Side-chain swaps in a minibinder against a Micrococcales transferase

The site on this Micrococcales transferase posed a mixed chemical problem. Exposed aromatic rings on its strands lay among acidic and basic side chains, so a binder had to cover nonpolar surface while leaving nearby charges paired or solvated.

Target sequence: MVRKAGRVEFEDDSGRVVRYDRHPNGGGLVSPRAVVDPDASIAPTAYVEEGAHVGRRTTVGEGSWVDQGVSVGVGVRVGGNVHLGPGTWVGDHARIGSRAKVGAGVVVEPGAHVGPDTLVPDGALVTGGRDARTAGRRDAA

Starting binder, a helical protein of 78 residues: EETEEEREEDELNFIQREINKYEYYLIFMRNEKGMKSKAKRFIEKVEKELEEFDPDNPSVKELKKSLEELKELVEKLQ

This is the structural model for those sequences.
């Protein structure tokens, strides 16, 4: 029964042993030091690193990587092959498009949308767009 | 279960995660001392490691594509 003994260990490039448990919903690899709601769906090839939080009803797609200390709220859709950089905060109901590369310490406001294939620099604020904030500070885009 | 395929796929998926880590480093942390040298050494290590896997395994083929993309990134960011 793979789920019952679903602990996996790897040695990373720095020589550290990293340990994961298989998440019951989806089978993704979740650090024992992360807090992932049982109702969150973590795809089998996704990683959730230590210190991360993932709220209920959130989905994390194949190949995605929720890095150290990332907070992901309730009902978030994280696509495939996304990297959420360390310490990033993703508000409730945000959408992160596939292959987005999100830097460290980013704030994605509730309901905000990061498009597919988008690079979000360290420390950026991604607003809910047309409703919550003056969006002109983001990129002049 | 002691399936060789499950163990092999876990290993290959973790190699992909390590490739993604170096991509992140090169995009966002390239100012760290010796980062490009570390990435080049990592690439050589993975190339050798992948020789031990079945080249017809679809996961190995995908990893080789990802590794080539990482190599291009190292060269273009110089």
């Amino acid at each position: 029964m793979v789920r019952k003994a679903g602990r996996v260990e790897f040695e990373d490039d720095s020589g550290r042993v990293v340990r994961y448990d298989r998440h019951p919903n989806g089978g993704g690899l979740v650090s024992p030091r992360a807090v992932v709601d049982p109702d969150a769906s973590i795809a089998p090839t996704a990683y959730v690193e230590e210190g991360a939080h993932v709220g209920r009803r959130t989905t994390v797609g194949e190949g995605s990587w929720v890095d150290q200390g990332v907070s992901v709220g309730v009902g978030v859709r994280v696509g495939g092959n996304v990297h959420l950089g360390p310490g990033t905060w993703v508000g409730d109901h945000a959408r992160i498009g596939s292959r987005a590369k999100v830097g460290a310490g980013v704030v994605v406001e509730p309901g905000a949308h990061v498009g597919p294939d988008t690079l979000v620099p360290d420390g950026a604020l991604v607003t809910g767009g047309r409703d919550a904030r003056t969006a002109g500070r983001r990129d002049a885009a | 279960e002691e399936t060789e395929e499950e163990r092999e796929e876990d290993e290959l998926n973790f190699i992909q995660r390590e490739i993604n880590k170096y991509e992140y480093y090169l995009i966002f942390m390239r100012n760290e001392k010796g980062m490009k040298s570390k990435a080049k050494r990592f690439i050589e290590k993975v190339e050798k490691e992948l020789e031990e896997f079945d080249p017809d395994n679809p996961s190995v083929k995908e990893l080789k594509k990802s590794l080539e993309e990482l190599k291009e990134l190292v060269e273009k960011l110089q």

All structures and binding effects were predicted by a model, and experiments might show something different. Each variant was made from the best design so far, called the parent, and compared with it. All swaps were in the binder, whose first helix supplied most of the interface.

1. The swaps p.Asp10Glu + p.Glu11Asp + p.Tyr24Phe scored far below the parent. On the first helix, Asp10 had formed a salt bridge with target Arg22, Glu11 had grazed target Phe10, and Tyr24 had rested against target His83 and Pro86. The variant could not be placed reliably, and which of these conservative swaps mattered was unclear.

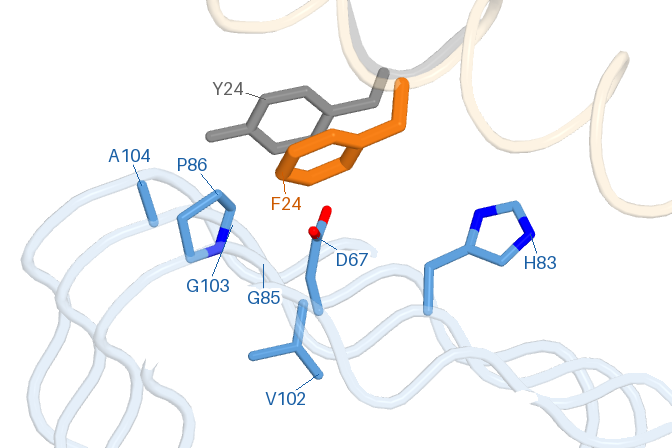
Binder p.Tyr24Phe near target His83 and Pro86, with the old side chain gray, the new one orange and target residues blue. In every panel, a dashed line is a polar contact in that particular model; only those that persist from model to model count as bonds in the text.

2. With p.Arg17Gln + p.Glu23Gly + p.Phe28Arg, the design was much less likely to bind, by the model. Binder Arg17 had paired with target Glu49, Glu23 with target Lys101, and Phe28 had covered target Lys101, Gly103, Leu119 and Pro121. No dependable pose emerged, perhaps because both charge pairs were removed and a cation was brought to a largely nonpolar patch.

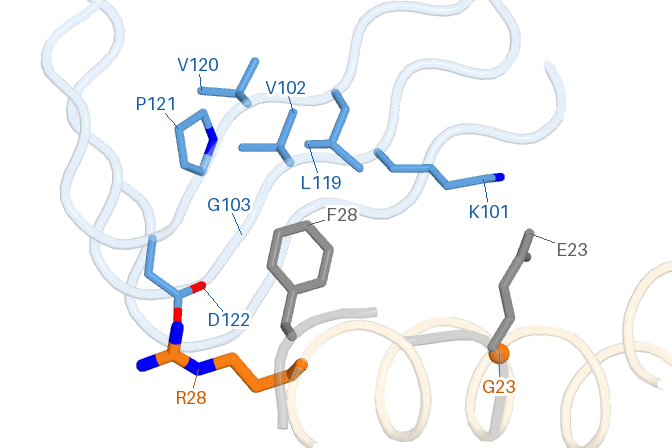
Binder p.Phe28Arg + p.Glu23Gly, overlaid on the parent's pose, near target Lys101, Leu119 and Pro121.

3. The pair p.Arg17Ala + p.Glu23Lys was computed to be strongly unfavorable. Besides its salt bridge, binder Arg17 had hydrogen-bonded to target Tyr20 and lain across target Tyr47 and Trp65. Alanine lacked that reach, and Lys23 may have repelled target Lys101, though the new geometry was uncertain.

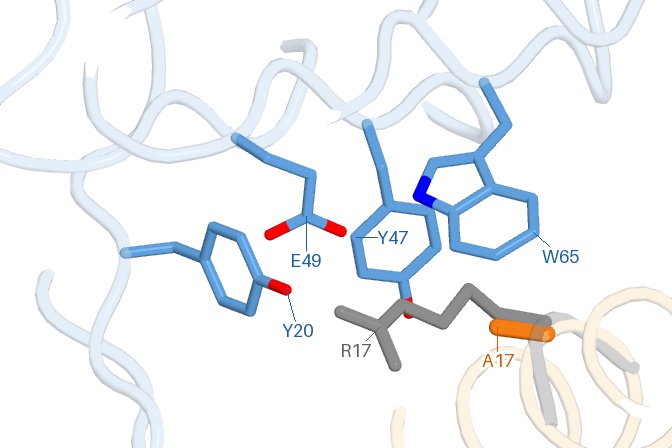
Binder p.Arg17Ala, overlaid on the parent's pose, near target Tyr20, Tyr47, Glu49 and Trp65.

4. Combining p.Phe14Ala + p.Arg17Phe + p.Ile27Leu gave a far inferior design by the score. Binder Phe14 had nestled among target Phe10, Asp12, Val18 and Tyr47, while Ile27 had met target Lys101 and Leu119. No trustworthy complex was predicted, and removing the ring at 14 could have masked any effect of adding one at 17.

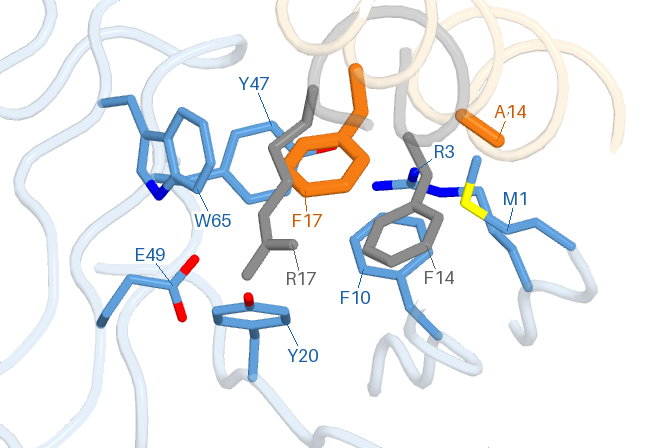
Binder p.Arg17Phe + p.Phe14Ala near target Phe10, Tyr47 and Trp65.

5. The variant p.Arg17Thr + p.Glu18Asp + p.Glu23Gln scored far below the parent. Binder Glu18 had touched target Asp12 and hydrogen-bonded to the backbone of target Asp13. Placement became unreliable, plausibly because the side chains at 17 and 18 were too short and neutral Gln23 could not form a salt bridge.

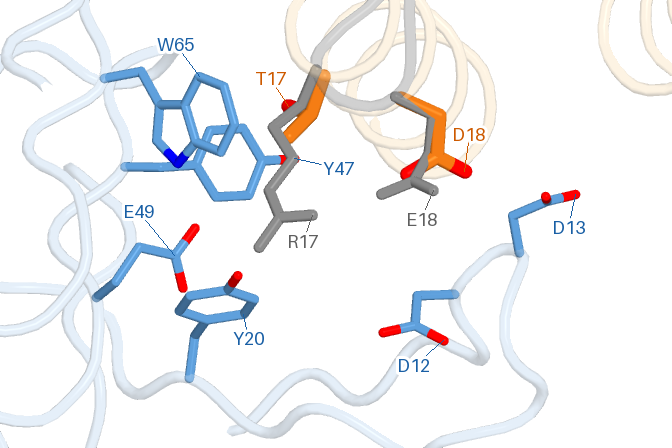
Binder p.Arg17Thr + p.Glu18Asp, overlaid on the parent's pose, near target Asp12, Asp13 and Glu49.

6. By the model, p.Phe14Val + p.Glu18Lys + p.Phe42Ile made binding much less likely. Valine offered less surface to the target cluster that had held Phe14, and Lys18 reversed the charge beside target Asp12. Binder Phe42, on the second helix, had only brushed target Asp13. The pose was unresolved and the three effects could not be separated.

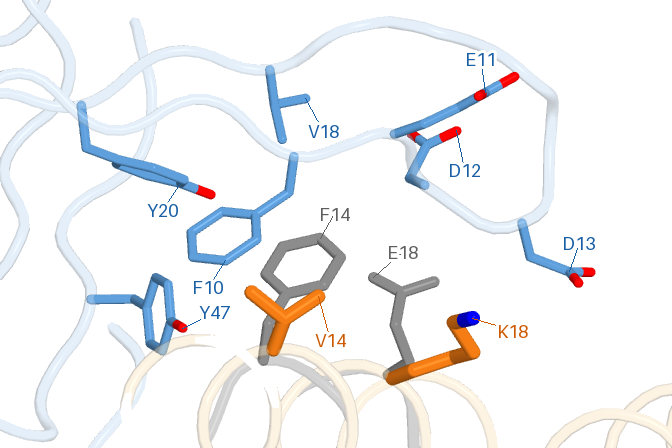
Binder p.Phe14Val + p.Glu18Lys, overlaid on the parent's pose, near target Phe10, Asp12 and Val18.

7. The set p.Arg17Leu + p.Glu18His + p.Phe42Asn was computed to be unfavorable. Leucine could not reproduce the polar bonds from Arg17 to target Tyr20 and Glu49, and the other swaps altered side chains facing target Asp13. With no firm pose, the contacts did not explain why this setback was milder than the preceding ones.

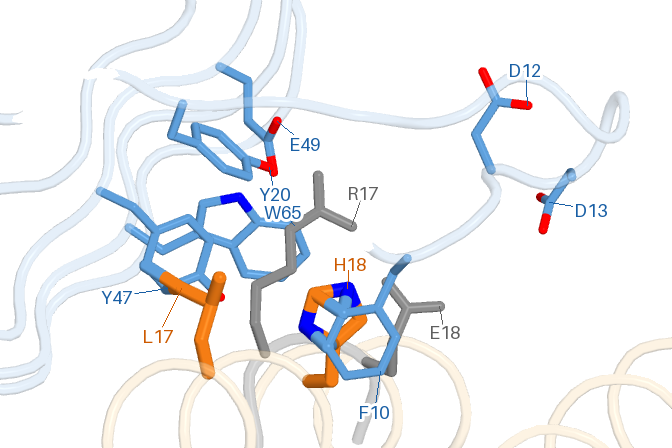
Binder p.Arg17Leu + p.Glu18His near target Asp12, Asp13, Tyr47 and Glu49.

8. After p.Asp10His + p.Arg17Lys + p.Tyr24Ala, the design was far inferior by the score. Lysine retained the charge at 17, but the binder gave up the acid paired with target Arg22 and the ring covering target His83 and Pro86. Any of the three swaps could have contributed, and the new contacts remained undefined.

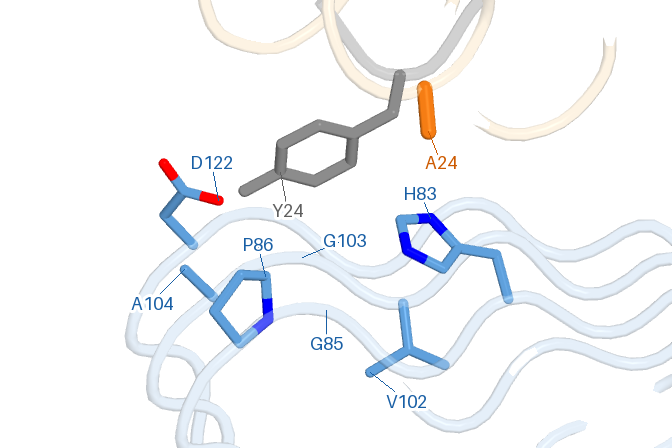
Binder p.Tyr24Ala, overlaid on the parent's pose, near target His83 and Pro86.

9. The swaps p.Glu11Tyr + p.Tyr22Phe + p.Ile27Val scored far below the parent. Binder Tyr22 lost the hydroxyl that had bonded to target Asp13, position 27 shrank beside target Lys101 and Leu119, and peripheral position 11 grew bulkier. The missing hydrogen bond was one possible cause, but no reliable pose was available to check it.

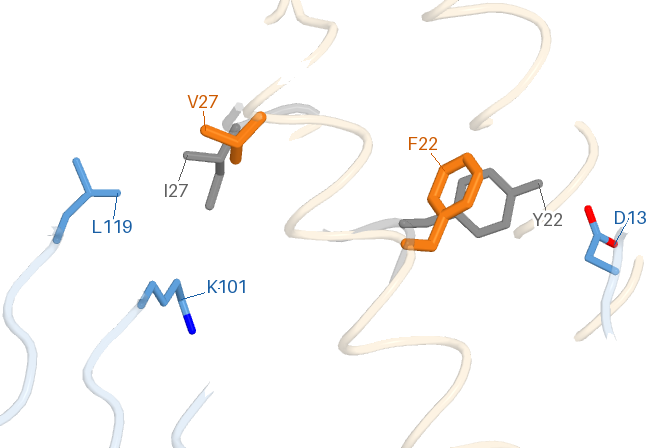
Binder p.Tyr22Phe + p.Ile27Val, overlaid on the parent's pose, near target Asp13, Lys101 and Leu119.

10. Together, p.Arg17Gln + p.Lys21His + p.Phe42Tyr were computed to be highly unfavorable. The long chains of binder Arg17 and Lys21 had both leaned on target Trp65, whereas Phe42 had made little contact. Shorter replacements may have uncovered the tryptophan, although the model settled on no clear arrangement.

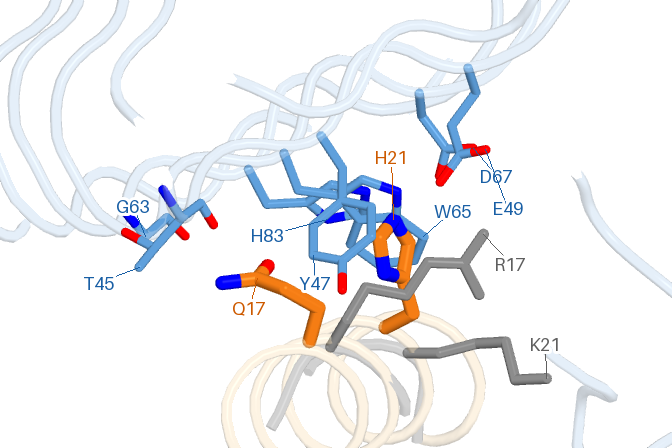
Binder p.Arg17Gln + p.Lys21His, overlaid on the parent's pose, near target Tyr47, Glu49 and Trp65.

11. Alone, p.Phe14Ala left the design much less likely to bind, by the model. A methyl group replaced the ring seated among target Phe10, Asp12, Val18 and Tyr47. That was enough to lose a well-defined complex, suggesting that binder Phe14 served as an anchor.

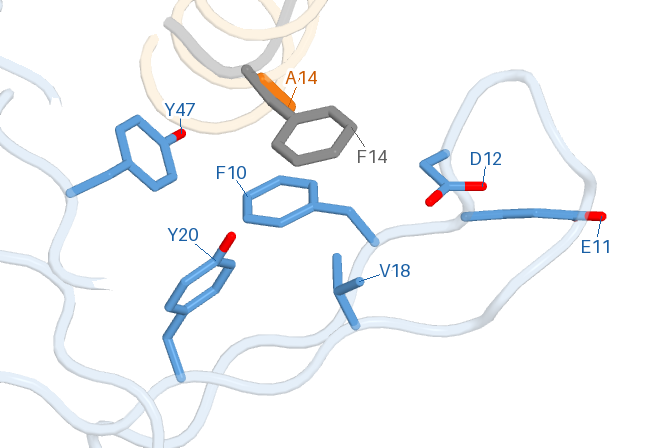
Binder p.Phe14Ala, overlaid on the parent's pose, near target Phe10, Val18 and Tyr47.

12. The single swap p.Phe14Ser was far inferior by the score. Serine put a small polar group where the ring had been, and the pose was again uncertain. As with alanine, lost nonpolar packing was the likely cause.

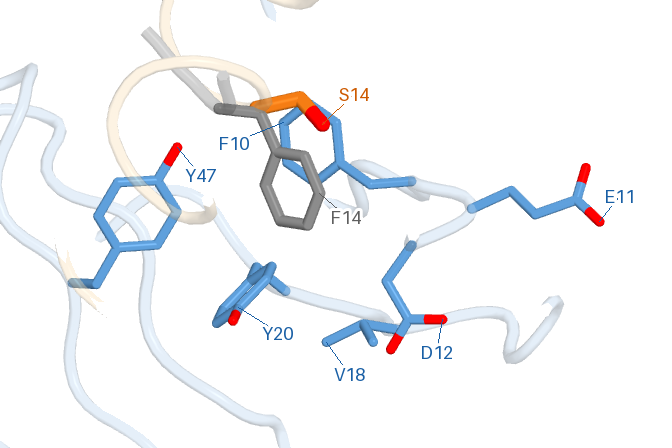
Binder p.Phe14Ser near target Phe10, Asp12, Val18 and Tyr47.

13. The single swap p.Arg17Tyr scored above the parent and was carried forward. Tyr17 kept the packing against target Tyr47 and Trp65, and hydrogen bonds to target Glu49 and Trp65 replaced the salt bridge and the bond to target Tyr20. A rigid ring with a polar tip may have suited this aromatic, acid-edged patch better than flexible arginine. Elsewhere, binder Tyr24 reached target Trp65 and Phe42 settled against target Asp13. Binder Lys45 lost its salt bridge to that aspartate, and Asn13 and Phe14 lost hydrogen bonds involving backbone atoms.

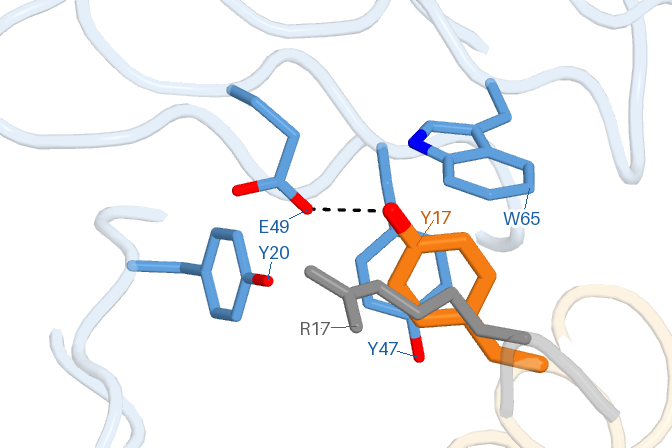
Binder p.Arg17Tyr near target Tyr20, Tyr47, Glu49 and Trp65.

14. The pair p.Phe14Lys + p.Tyr24Asn was computed to be strongly unfavorable relative to the new parent. Both the ring at 14 and the ring lying on target Trp65 and His83 gave way to polar side chains, and no credible pose remained. The loss of binder Phe14 might alone have accounted for this.

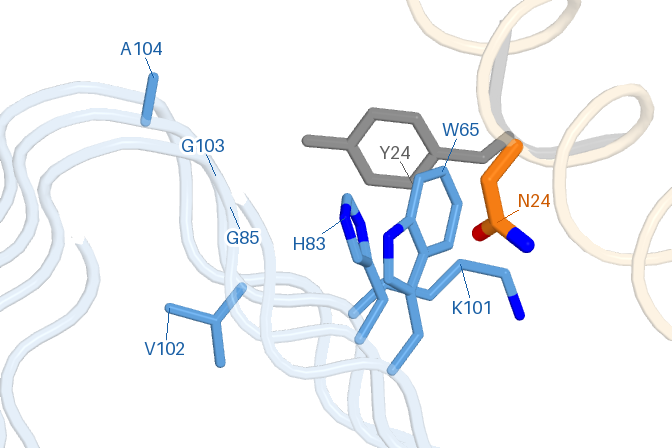
Binder p.Tyr24Asn, overlaid on the parent's pose, near target Trp65 and His83.

15. With p.Asp10Leu + p.Ile19Val + p.Arg30Pro, the design was more likely to bind, by the model, and became the parent. Leu10 gave up the salt bridge to target Arg22 but contacted target Val8 as well as Phe10. Binder position 19 and loop position 30 made no lasting contact before or after. Binder Lys45 regained its salt bridge, Tyr22 lost packing against target Asp13, and Glu18 approached the like charge of target Asp12. Broader nonpolar contact at 10 was a plausible explanation, though that swap was not isolated.

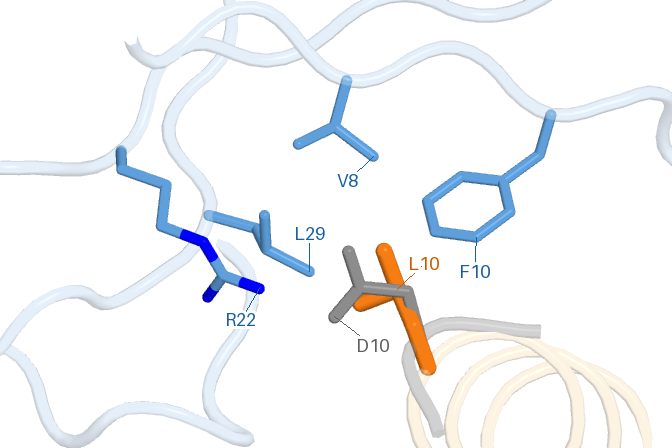
Binder p.Asp10Leu near target Val8, Phe10, Arg22 and Leu29.

16. The variant p.Glu1His + p.Tyr17His + p.Glu62Arg was superior by the score, and all three swaps were kept. His17 still lay against target Tyr47 and Trp65 and hydrogen-bonded to target Glu49, though no longer to the tryptophan. Binder Tyr22 recovered its packing, and the close approach of Glu18 to the charge of target Asp12 eased. Position 1 and third-helix position 62 stayed off the interface, but removing their acids may have helped against this acid-rich site.

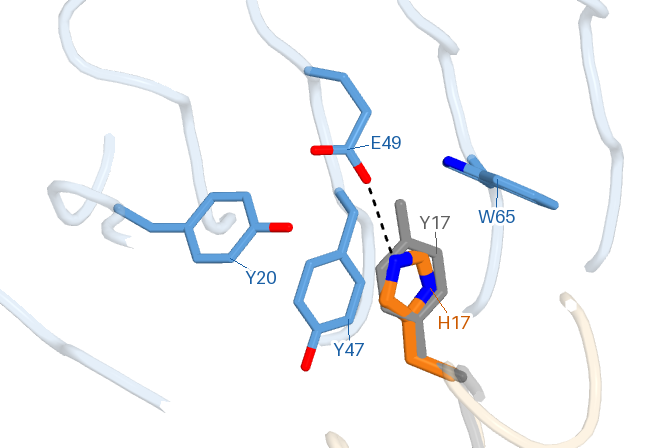
Binder p.Tyr17His near target Tyr47, Glu49 and Trp65.

17. The swaps p.Phe14Tyr + p.His17Tyr + p.Asn20Asp scored far below the parent. Tyr14 kept the same neighbors and added a backbone hydrogen bond to target Tyr47, Tyr17 matched the histidine's contacts, and Asp20 skimmed target Gly63 but no longer Trp65. These contacts did not explain the drop. Burying a hydroxyl at 14 or adding an acid at 20 may have been costly.

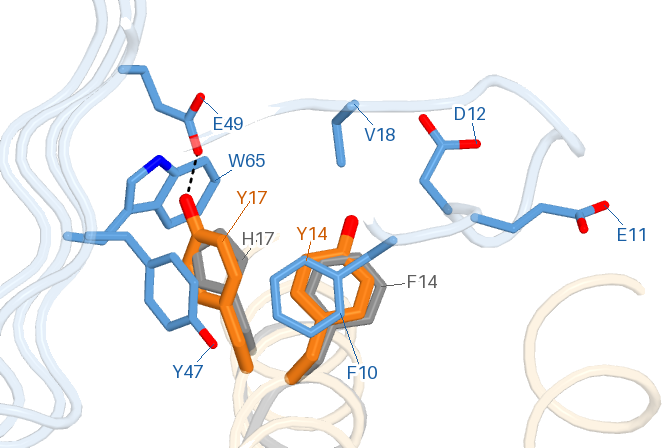
Binder p.Phe14Tyr + p.His17Tyr near target Phe10, Val18, Tyr47 and Trp65.

18. The pair p.Met29Lys + p.Lys38Arg was computed to be favorable and was retained. Neither position had steadily touched the target. Loop residue Lys29 now just reached target Asp122, suggesting weak charge attraction, while Arg38 on the second helix remained clear. Binder Tyr24 also regained contact with target Pro86, but neither swap could be credited separately.

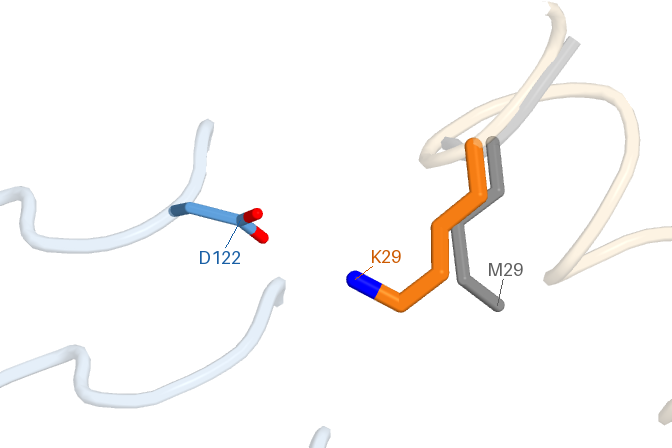
Binder p.Met29Lys near target Asp122.

This last variant was the best overall, scoring far above the start with a confidently predicted interface. It carried p.Glu1His + p.Asp10Leu + p.Arg17His + p.Ile19Val + p.Met29Lys + p.Arg30Pro + p.Lys38Arg + p.Glu62Arg.

Final sequence: HETEEEREELELNFIQHEVNKYEYYLIFKPNEKGMKSRAKRFIEKVEKELEEFDPDNPSVKRLKKSLEELKELVEKLQ

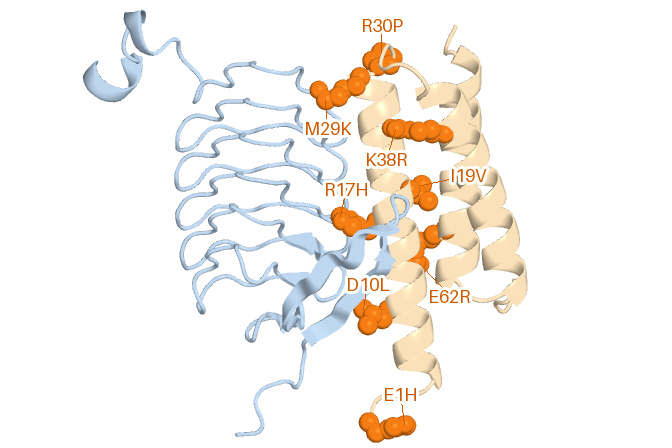
The final complex, with the target pale blue, the binder pale orange and side chains that differ from the start as orange spheres.

The predictions favored a binder helix that laid rings on the target's aromatic strands. The clearest preferences were phenylalanine at 14, against target Phe10, Val18 and Tyr47, and a hydrogen-bonding ring at 17, tyrosine or histidine, that covered target Tyr47 and Trp65 while reaching Glu49. Leucine at 10 and lysine at 29 were favored only as parts of combined swaps.

Around that core, the best modelled interface kept binder Asn13 bonded to target Tyr47, Lys21 and Tyr24 on target Trp65, Glu18, Tyr22, Phe42 and Lys45 around target Asp13, and Glu23, Ile27 and Phe28 around target Lys101, although none was tested alone. The predictions argued most directly against small side chains at 14. Less certainly, because other swaps came with them, they disfavored short or aliphatic residues at 17, removing the acid at 23, and replacing Phe14 or Tyr24 even with a similar ring.